Substitutions in a minibinder against a PIN domain-containing protein

The target is a PIN domain-containing protein, possibly a single domain of it.

Target sequence: MDNILIDTDVLMDFFFDREPFAQFSTEILNRCEEKRLNGFTTPVIICNVYYLLRKTAKHQLIIEKIKQLLSIIEIIEMDKDVVLDALNSEFKDFEDALQNFSAVQIGKINIILTRNIKDFKKSDLAILTPETYLKGKTSG

Starting minibinder sequence: SEEERFEEAKKAFKEWGKRNGIEVIIFEIYKEPAAERLEALKRQMKYYVKEGLLPEEEYKKIVRQ

Folding the sequences together gives this model.
Amino acid sequence: MDNILIDTDVLMDFFFDREPFAQFSTEILNRCEEKRLNGFTTPVIICNVYYLLRKTAKHQLIIEKIKQLLSIIEIIEMDKDVVLDALNSEFKDFEDALQNFSAVQIGKINIILTRNIKDFKKSDLAILTPETYLKGKTSG
Amino acid sequence: SEEERFEEAKKAFKEWGKRNGIEVIIFEIYKEPAAERLEALKRQMKYYVKEGLLPEEEYKKIVRQ
């Protein structure tokens, strides 16, 4: 069973049902809910999701939806070593470095799902869109 | 069909949101029968009604097809 880190943009496509991407992000999260995938996120991604949802919704609805999400996927911890690895990295975006090194530290996450693949060019992990990941998992 | 009812309600809710400058939140996580997914969507819309964002009249239009 794959262990995957789900980036902010994939979650936002799901929450806002943004076609054409939502069909794939929704399938990823449905597979996590069905225990066919092990989905992970980070406290930094959750913070981003909260404030992006704040643009169109009130606090009460947002905390409800984030709690629902966290009943389906797990949060990975960020410690000082993760932050130091990110600070010492060649990643262009510090936040993306944090996600990468959190996934690396836990040791079992080998895939990051994002629509913004170029932001993770420095990663040693598999960087895929939800669509590309799902196409690789079909029996075809 | 119930699947058509669900899809029409979801589309109408999203279109209402666009007209009002609101990107509505959809949480379509359960692979349940369409009737149950429609009821979940109704509960989501009722949250927007409770928050004062979706007028009751618009809610009724969306769910009555």

No measurement of affinity or structure lies behind what follows; every complex and outcome is a prediction.

1. I29S, in the binder's loop, comes out behind the starting design in the prediction. The isoleucine lies against target F14, L29, N30, E33 and I72, whereas the serine candidate cannot be placed on the target with confidence. A small hydroxyl side chain may cover this partly hydrophobic patch too poorly, at least in this background. The starting design remains the parent.

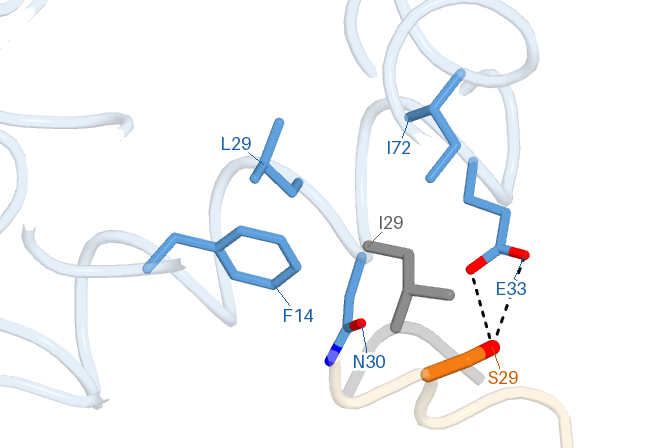
Binder I29S beside target F14, L29, N30, E33 and I72, with the old side chain in gray, the new one in orange and target residues in blue. Here and below, any dashes link polar atoms that lie close in one sampled model; some don't hold up in repeat predictions, and the text doesn't count them.

2. E51D, in the binder's second helix, is expected to help. Glutamate and aspartate both rest against target K58 and make a backbone hydrogen bond to it, so the local contacts do not explain the gain. The charge is kept on a side chain one methylene shorter, and elsewhere binder Q44 picks up packing against target K65. This candidate becomes the parent.

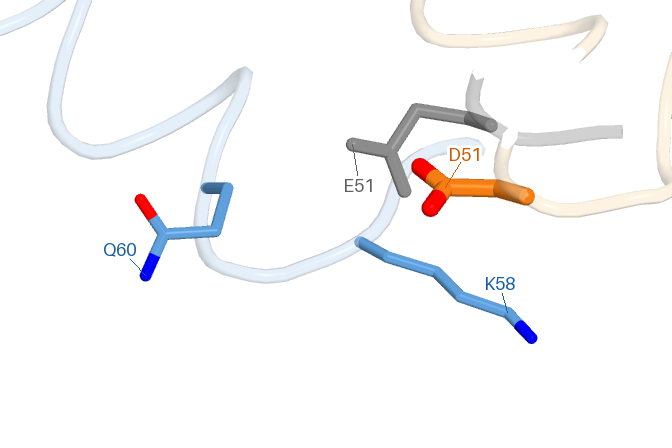
Binder E51D with target K58 and Q60.

3. K14Y, in the first helix, is expected to hurt badly. The parent's lysine lies against target D17, forms a salt bridge with it and hydrogen-bonds to its backbone. With tyrosine, no reliable complex emerges. A neutral aromatic ring cannot pair charges with a carboxylate, which is the likely cause, and the binder keeps K14.

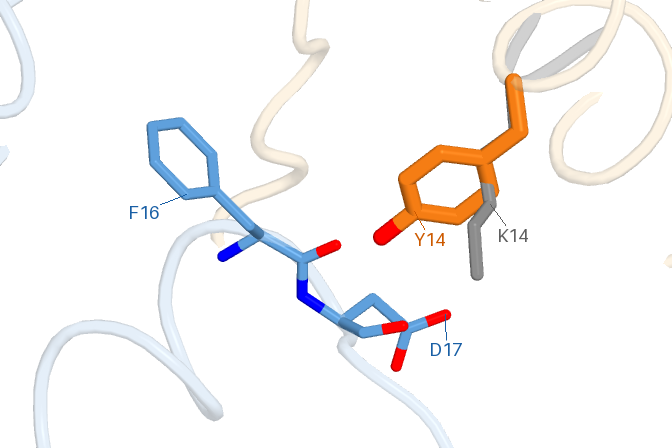
Binder K14Y, laid onto the parent's pose, with target F16 and D17.

4. Y30H/Y47N falls behind the parent in the prediction. In the loop, binder Y30 packs against target T26 and N30, with a backbone hydrogen bond to the latter; histidine instead hydrogen-bonds to target E33. In the second helix, binder Y47 covers target Q60, L61 and E64 and hydrogen-bonds to E64, while asparagine only grazes L61 and E64. Lost aromatic packing is a plausible cost, but neither substitution can be blamed alone. Both are dropped.

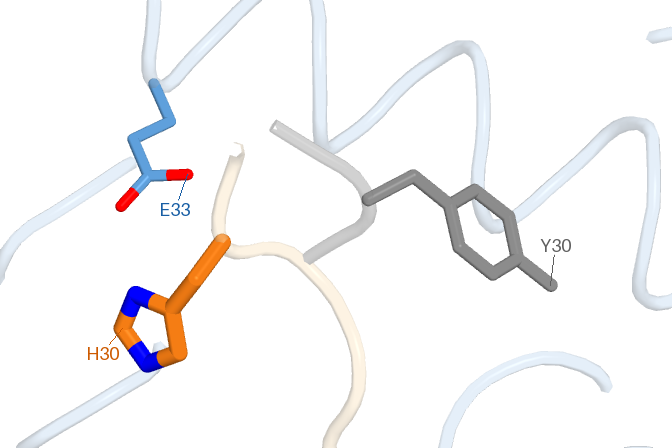
Binder Y30H with target E33, the old binder laid onto the new pose.

5. E28Q leaves the prediction about level with the parent. This loop residue hardly reaches target F14, T26 and N30, whether as an acid or an amide, so its charge seems to matter little in this arrangement. Binder F27 loses contact with target I72 at no evident cost. The parent is unchanged.

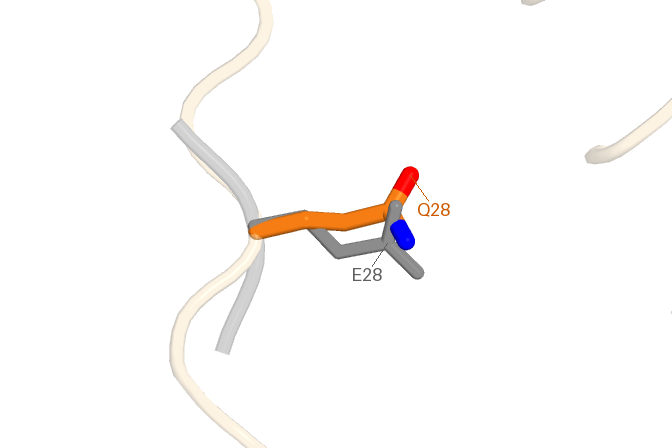
Binder E28Q, with no target residue near enough to be drawn.

6. With I29F, the candidate comes out behind in the prediction. The parent's isoleucine sits on target F14 and I72, but phenylalanine only brushes target E33. Packing is also lost between binder K14 and target D17, and between binder F27 and target I72. The larger ring apparently fails to settle on the patch in this parent, despite being hydrophobic, and is not kept.

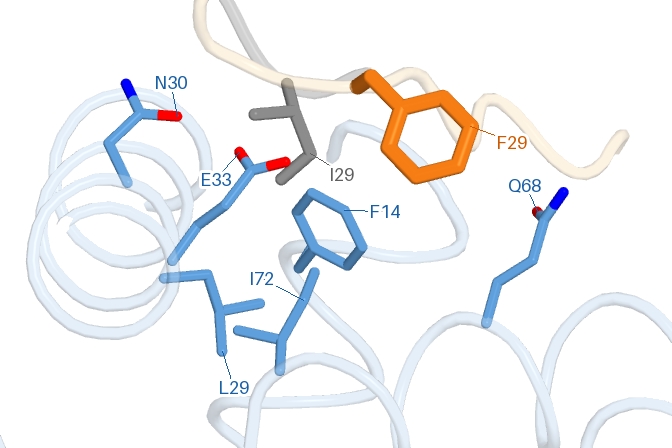
Binder I29F among target F14, L29, N30, E33, Q68 and I72.

7. F27W/D51Y lands far behind in the prediction. In the parent, loop residue F27 is surrounded by target F14, F15, K65, Q68, L69 and I72, and binder D51 engages target K58. The candidate has no dependable bound arrangement to inspect. Extra bulk in the loop or the loss of an acid beside a lysine could be responsible; this pair alone cannot separate them. Neither is carried forward.

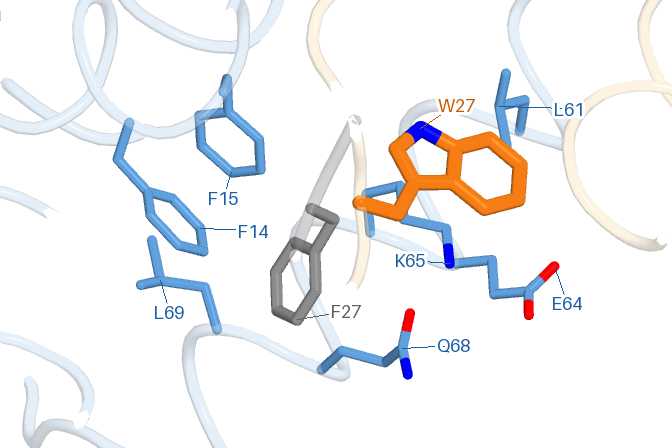
Binder F27W, laid onto the parent's pose, with target F14, F15, L61, E64, K65, Q68 and L69.

8. Y48V, in the second helix, is expected to hurt a great deal. The tyrosine leans on target L61, and with valine the binder's position becomes uncertain. Valine is short and branched at the beta carbon, so it may fail to reach the leucine while also suiting a helix less well. The parent retains Y48.

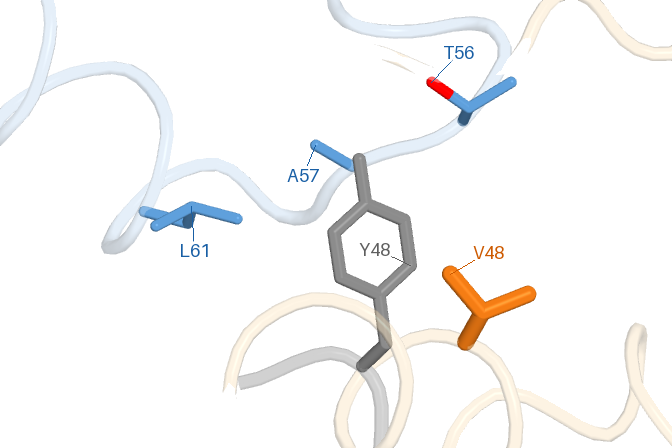
Binder Y48V near target T56, A57 and L61.

9. The prediction puts E28Y/Y47K behind the parent. Binder position 28 stays at the margin of the interface as tyrosine. Binder K47 forms a salt bridge with target E64 but gives up the ring's packing on target Q60, L61 and E64, and binder I29 trades target I72 for E33. As in candidate 4, a setback accompanies removal of binder Y47, suggesting that the ring is useful, though a second substitution again clouds the attribution. The pair is set aside.

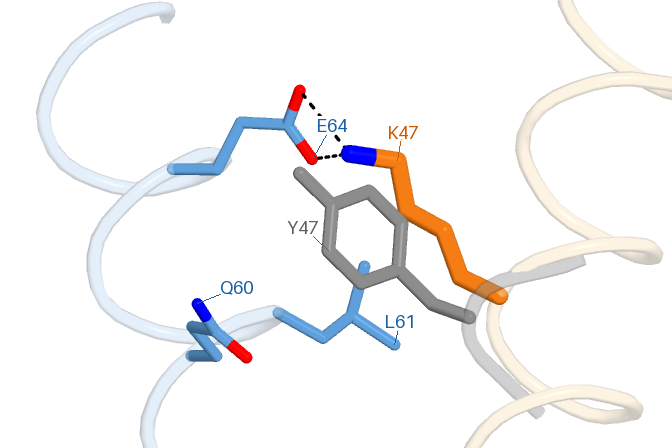
Binder Y47K with target Q60, L61 and E64.

10. F27W alone is expected to make little difference. Tryptophan meets the same target residues as phenylalanine: F14, F15, K65, Q68, L69 and I72. The site seems to accept the larger ring without rewarding it. This points to D51Y, alone or in combination, as the trouble in candidate 7. The parent stays as it is.

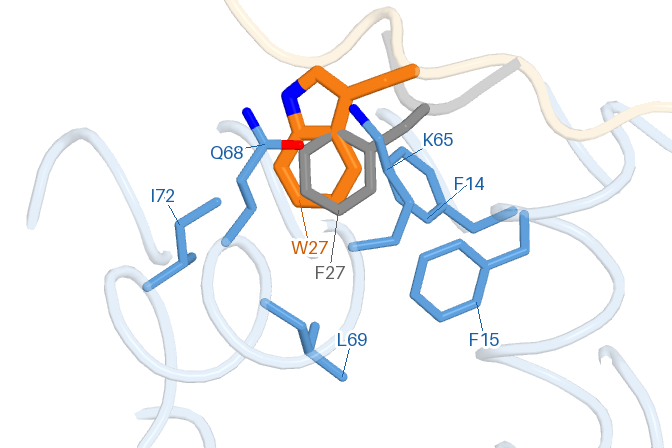
Binder F27W surrounded by target F14, F15, K65, Q68, L69 and I72.

11. Q44T, in the second helix, comes out ahead in the prediction. Glutamine packs against target K65 and hydrogen-bonds to it; threonine does both and also touches target L61. With a hydroxyl and a methyl group on one short side chain, threonine probably suits a spot where a lysine lies next to a leucine. The new parent carries Q44T/E51D.

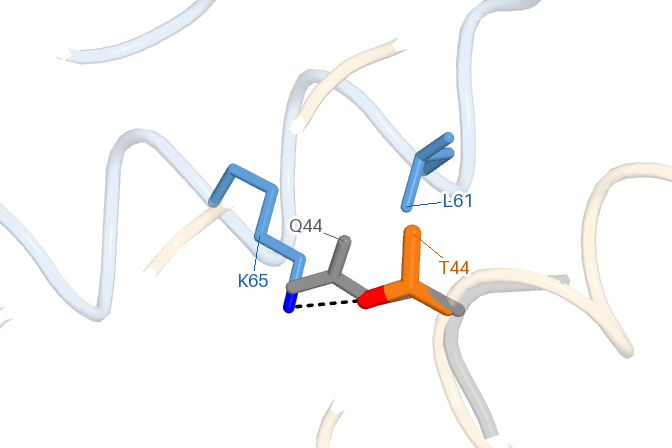
Binder Q44T beside target L61 and K65.

12. I29S, repeated on this parent, comes out about even in the prediction. The isoleucine's packing on target F14, L29 and I72 gives way to a glancing contact with target E33, while binder I25 gains contact with target K65. Given the setback in candidate 1, the substitutions since made in the second helix may leave the binder less dependent on this patch. Serine is not adopted.

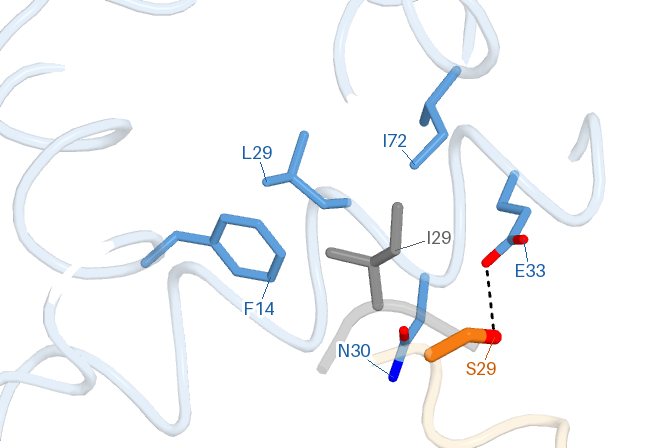
Binder I29S with target F14, L29, N30, E33 and I72.

13. Y48W drops far behind the parent in the prediction. The tyrosine rests on target L61, and the tryptophan candidate yields no trustworthy placement. Both a smaller and a larger hydrophobic residue have now fared very poorly here, which suggests a need for tyrosine's particular shape, or perhaps its hydroxyl. Binder Y48 stays.

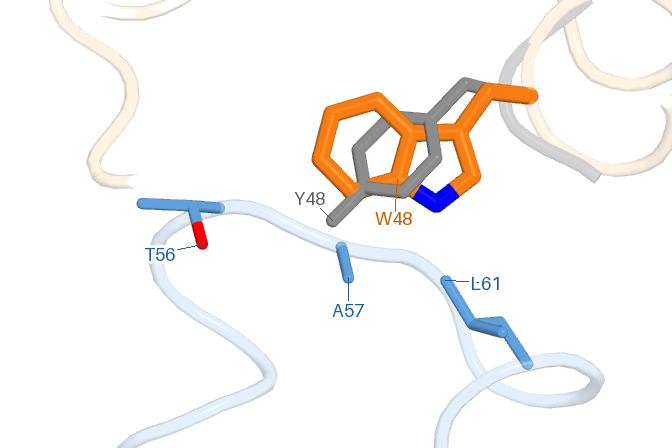
Binder Y48W, laid onto the parent's pose, with target T56, A57 and L61.

14. I25M, in the loop, is expected neither to help nor to hurt appreciably. Isoleucine contacts target F16, L53 and L61. The longer, more flexible methionine keeps these and reaches target F15 and K65, and binder Y47 gains a hydrogen bond to target E64. Either side chain seems to cover this hydrophobic surface adequately, and the added contacts bring no clear advantage. The parent keeps isoleucine.

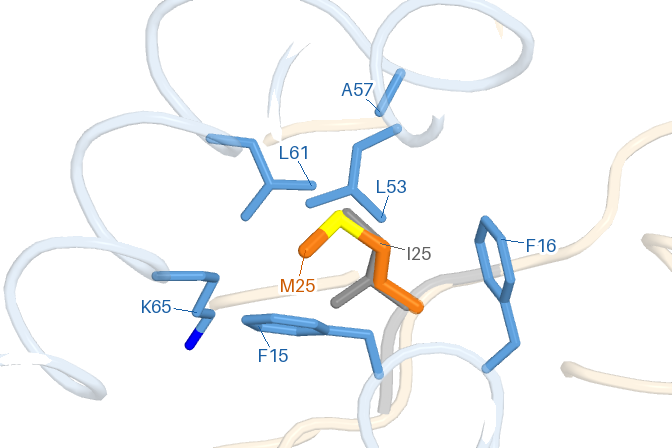
Binder I25M among target F15, F16, L53, A57, L61 and K65.

15. I29F on the current parent finishes roughly level in the prediction. This time the ring preserves the isoleucine's contacts with target F14, L29 and I72 and adds target E33, although binder K14 again loses packing on target D17. The sequence differs from candidate 6 only by Q44T, so tolerance of the ring appears to depend on the rest of the interface. It is not carried forward.

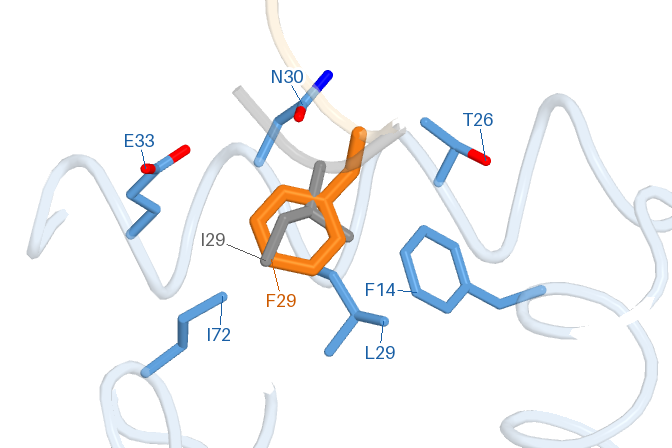
Binder I29F with target F14, T26, L29, N30, E33 and I72.

16. For I29V, the predicted outcome is essentially unchanged. Valine, one carbon smaller, still lies on target F14 and I72 and touches target N30 in place of L29. This parent thus tolerates serine, phenylalanine and valine at binder position 29, and none improves on isoleucine, which stays.

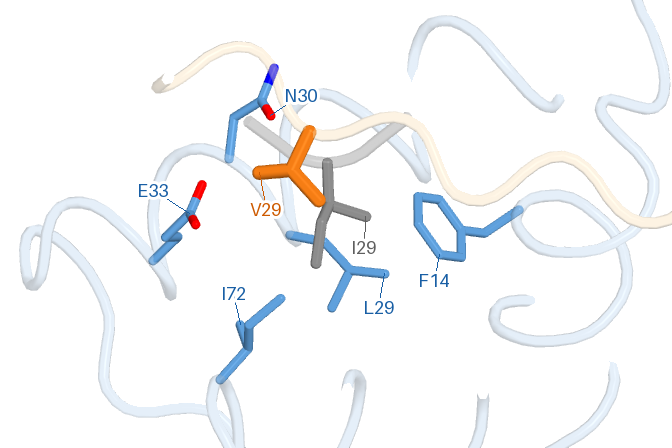
Binder I29V next to target F14, L29, N30, E33 and I72.

17. K31P/D51E is expected to hurt. Binder loop position 31 packs against target E34 before and after, and binder position 51 likewise stays against target K58, so the contacts offer no explanation. Proline restricts the backbone, and D51E reverses the favorable substitution of candidate 2, but their shares cannot be separated here. Both are discarded.

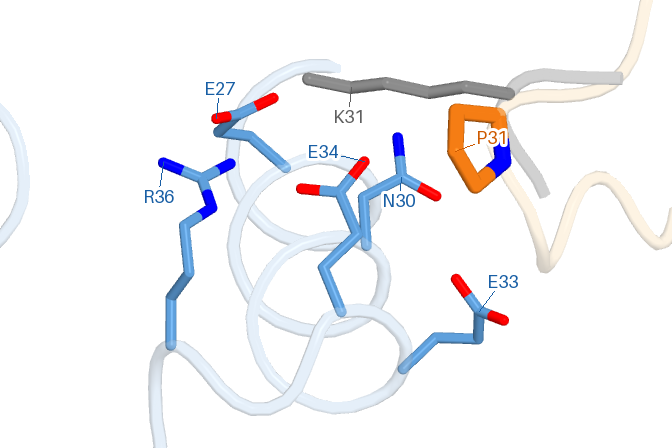
Binder K31P with target E27, N30, E33, E34 and R36.

18. V24P/F27G moves ahead of the parent in the prediction. Binder position 24 only skims target F15 and F16, as valine or as proline. Glycine at 27 gives up the ring's packing on target F14, F15, K65, Q68 and L69 and makes a main-chain hydrogen bond with the backbone of target F15. Target K65 gains packing from binder I25 and a salt bridge from binder E28. Glycine may let the loop lie closer while proline stiffens it, but neither is tested alone. Both enter the parent.

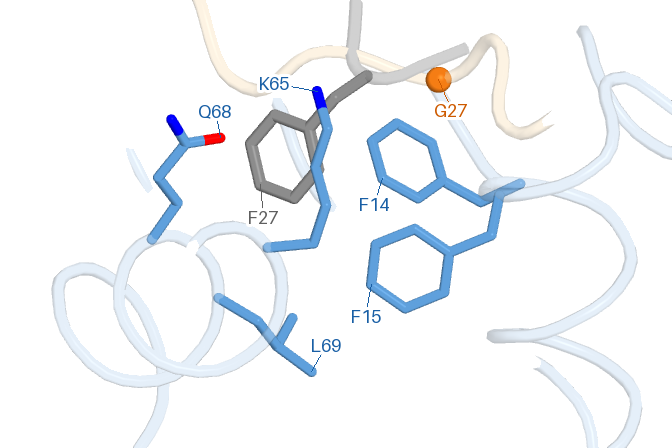
Binder F27G with target F14, F15, K65, Q68 and L69.

19. D51E by itself comes out behind in the prediction. Glutamate still rests on target K58 but lacks the backbone hydrogen bond present with aspartate. That loss is at most a partial explanation, since glutamate makes the bond in the starting design. The preference for the shorter acid agrees with candidates 2 and 17, and the binder keeps D51.

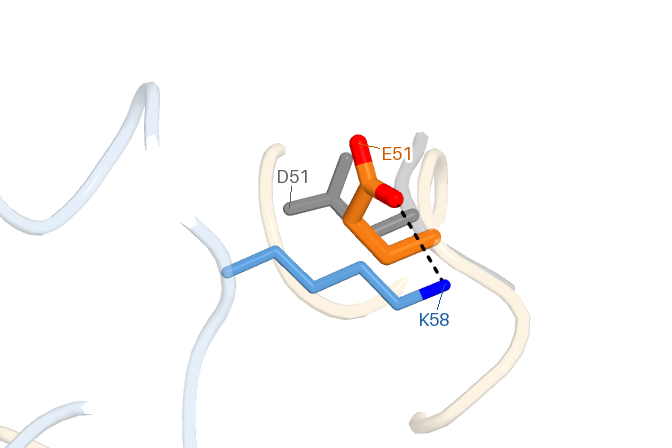
Binder D51E beside target K58.

The best design overall is candidate 18, which carries V24P/F27G/Q44T/E51D. It comes out far ahead of the starting design in the prediction, and its interface is modelled with confidence.

Final sequence: SEEERFEEAKKAFKEWGKRNGIEPIIGEIYKEPAAERLEALKRTMKYYVKDGLLPEEEYKKIVRQ

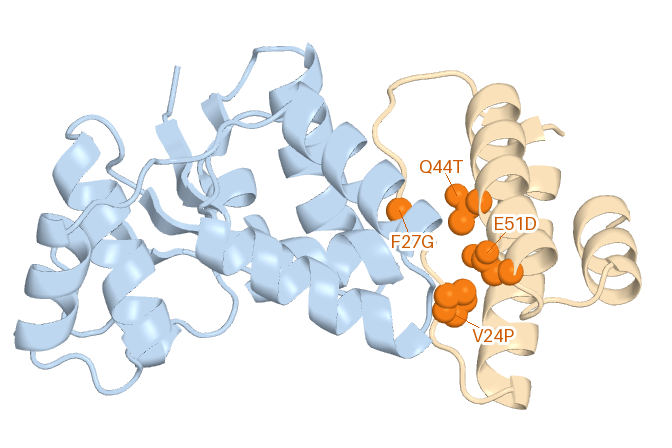
The whole final complex, with the target in pale blue, the binder in pale orange and the side chains that differ from the start as orange spheres.

Against this target, the predictions favor positive charge on the binder's first helix facing target D17. Binder K10 and K14 both form salt bridges there, and replacing K14 with tyrosine is expected to be very costly.

In the loop, they favor backbone pairing flanked by hydrophobic and acidic side chains. Binder I26 and G27 hydrogen-bond to the main chain of target F15, and binder I25, where methionine does about as well, covers target F15, L53, L61 and K65. Binder E23 and E28 pair with target R18 and K65, respectively. An aromatic ring at binder position 27 is dispensable, at least when glycine arrives together with P24. Isoleucine is the safest choice at binder position 29, over target F14 and I72, because serine and phenylalanine hurt in earlier parents and merely break even later.

On the second helix, the predictions favor threonine at 44 against target L61 and K65, tyrosine at 48 on target L61, and aspartate at 51 beside target K58. Tyrosine at binder position 47 also looks worth keeping, though the evidence comes only from paired substitutions. The residues to avoid on this helix are valine or tryptophan at 48, and glutamate or probably tyrosine at 51.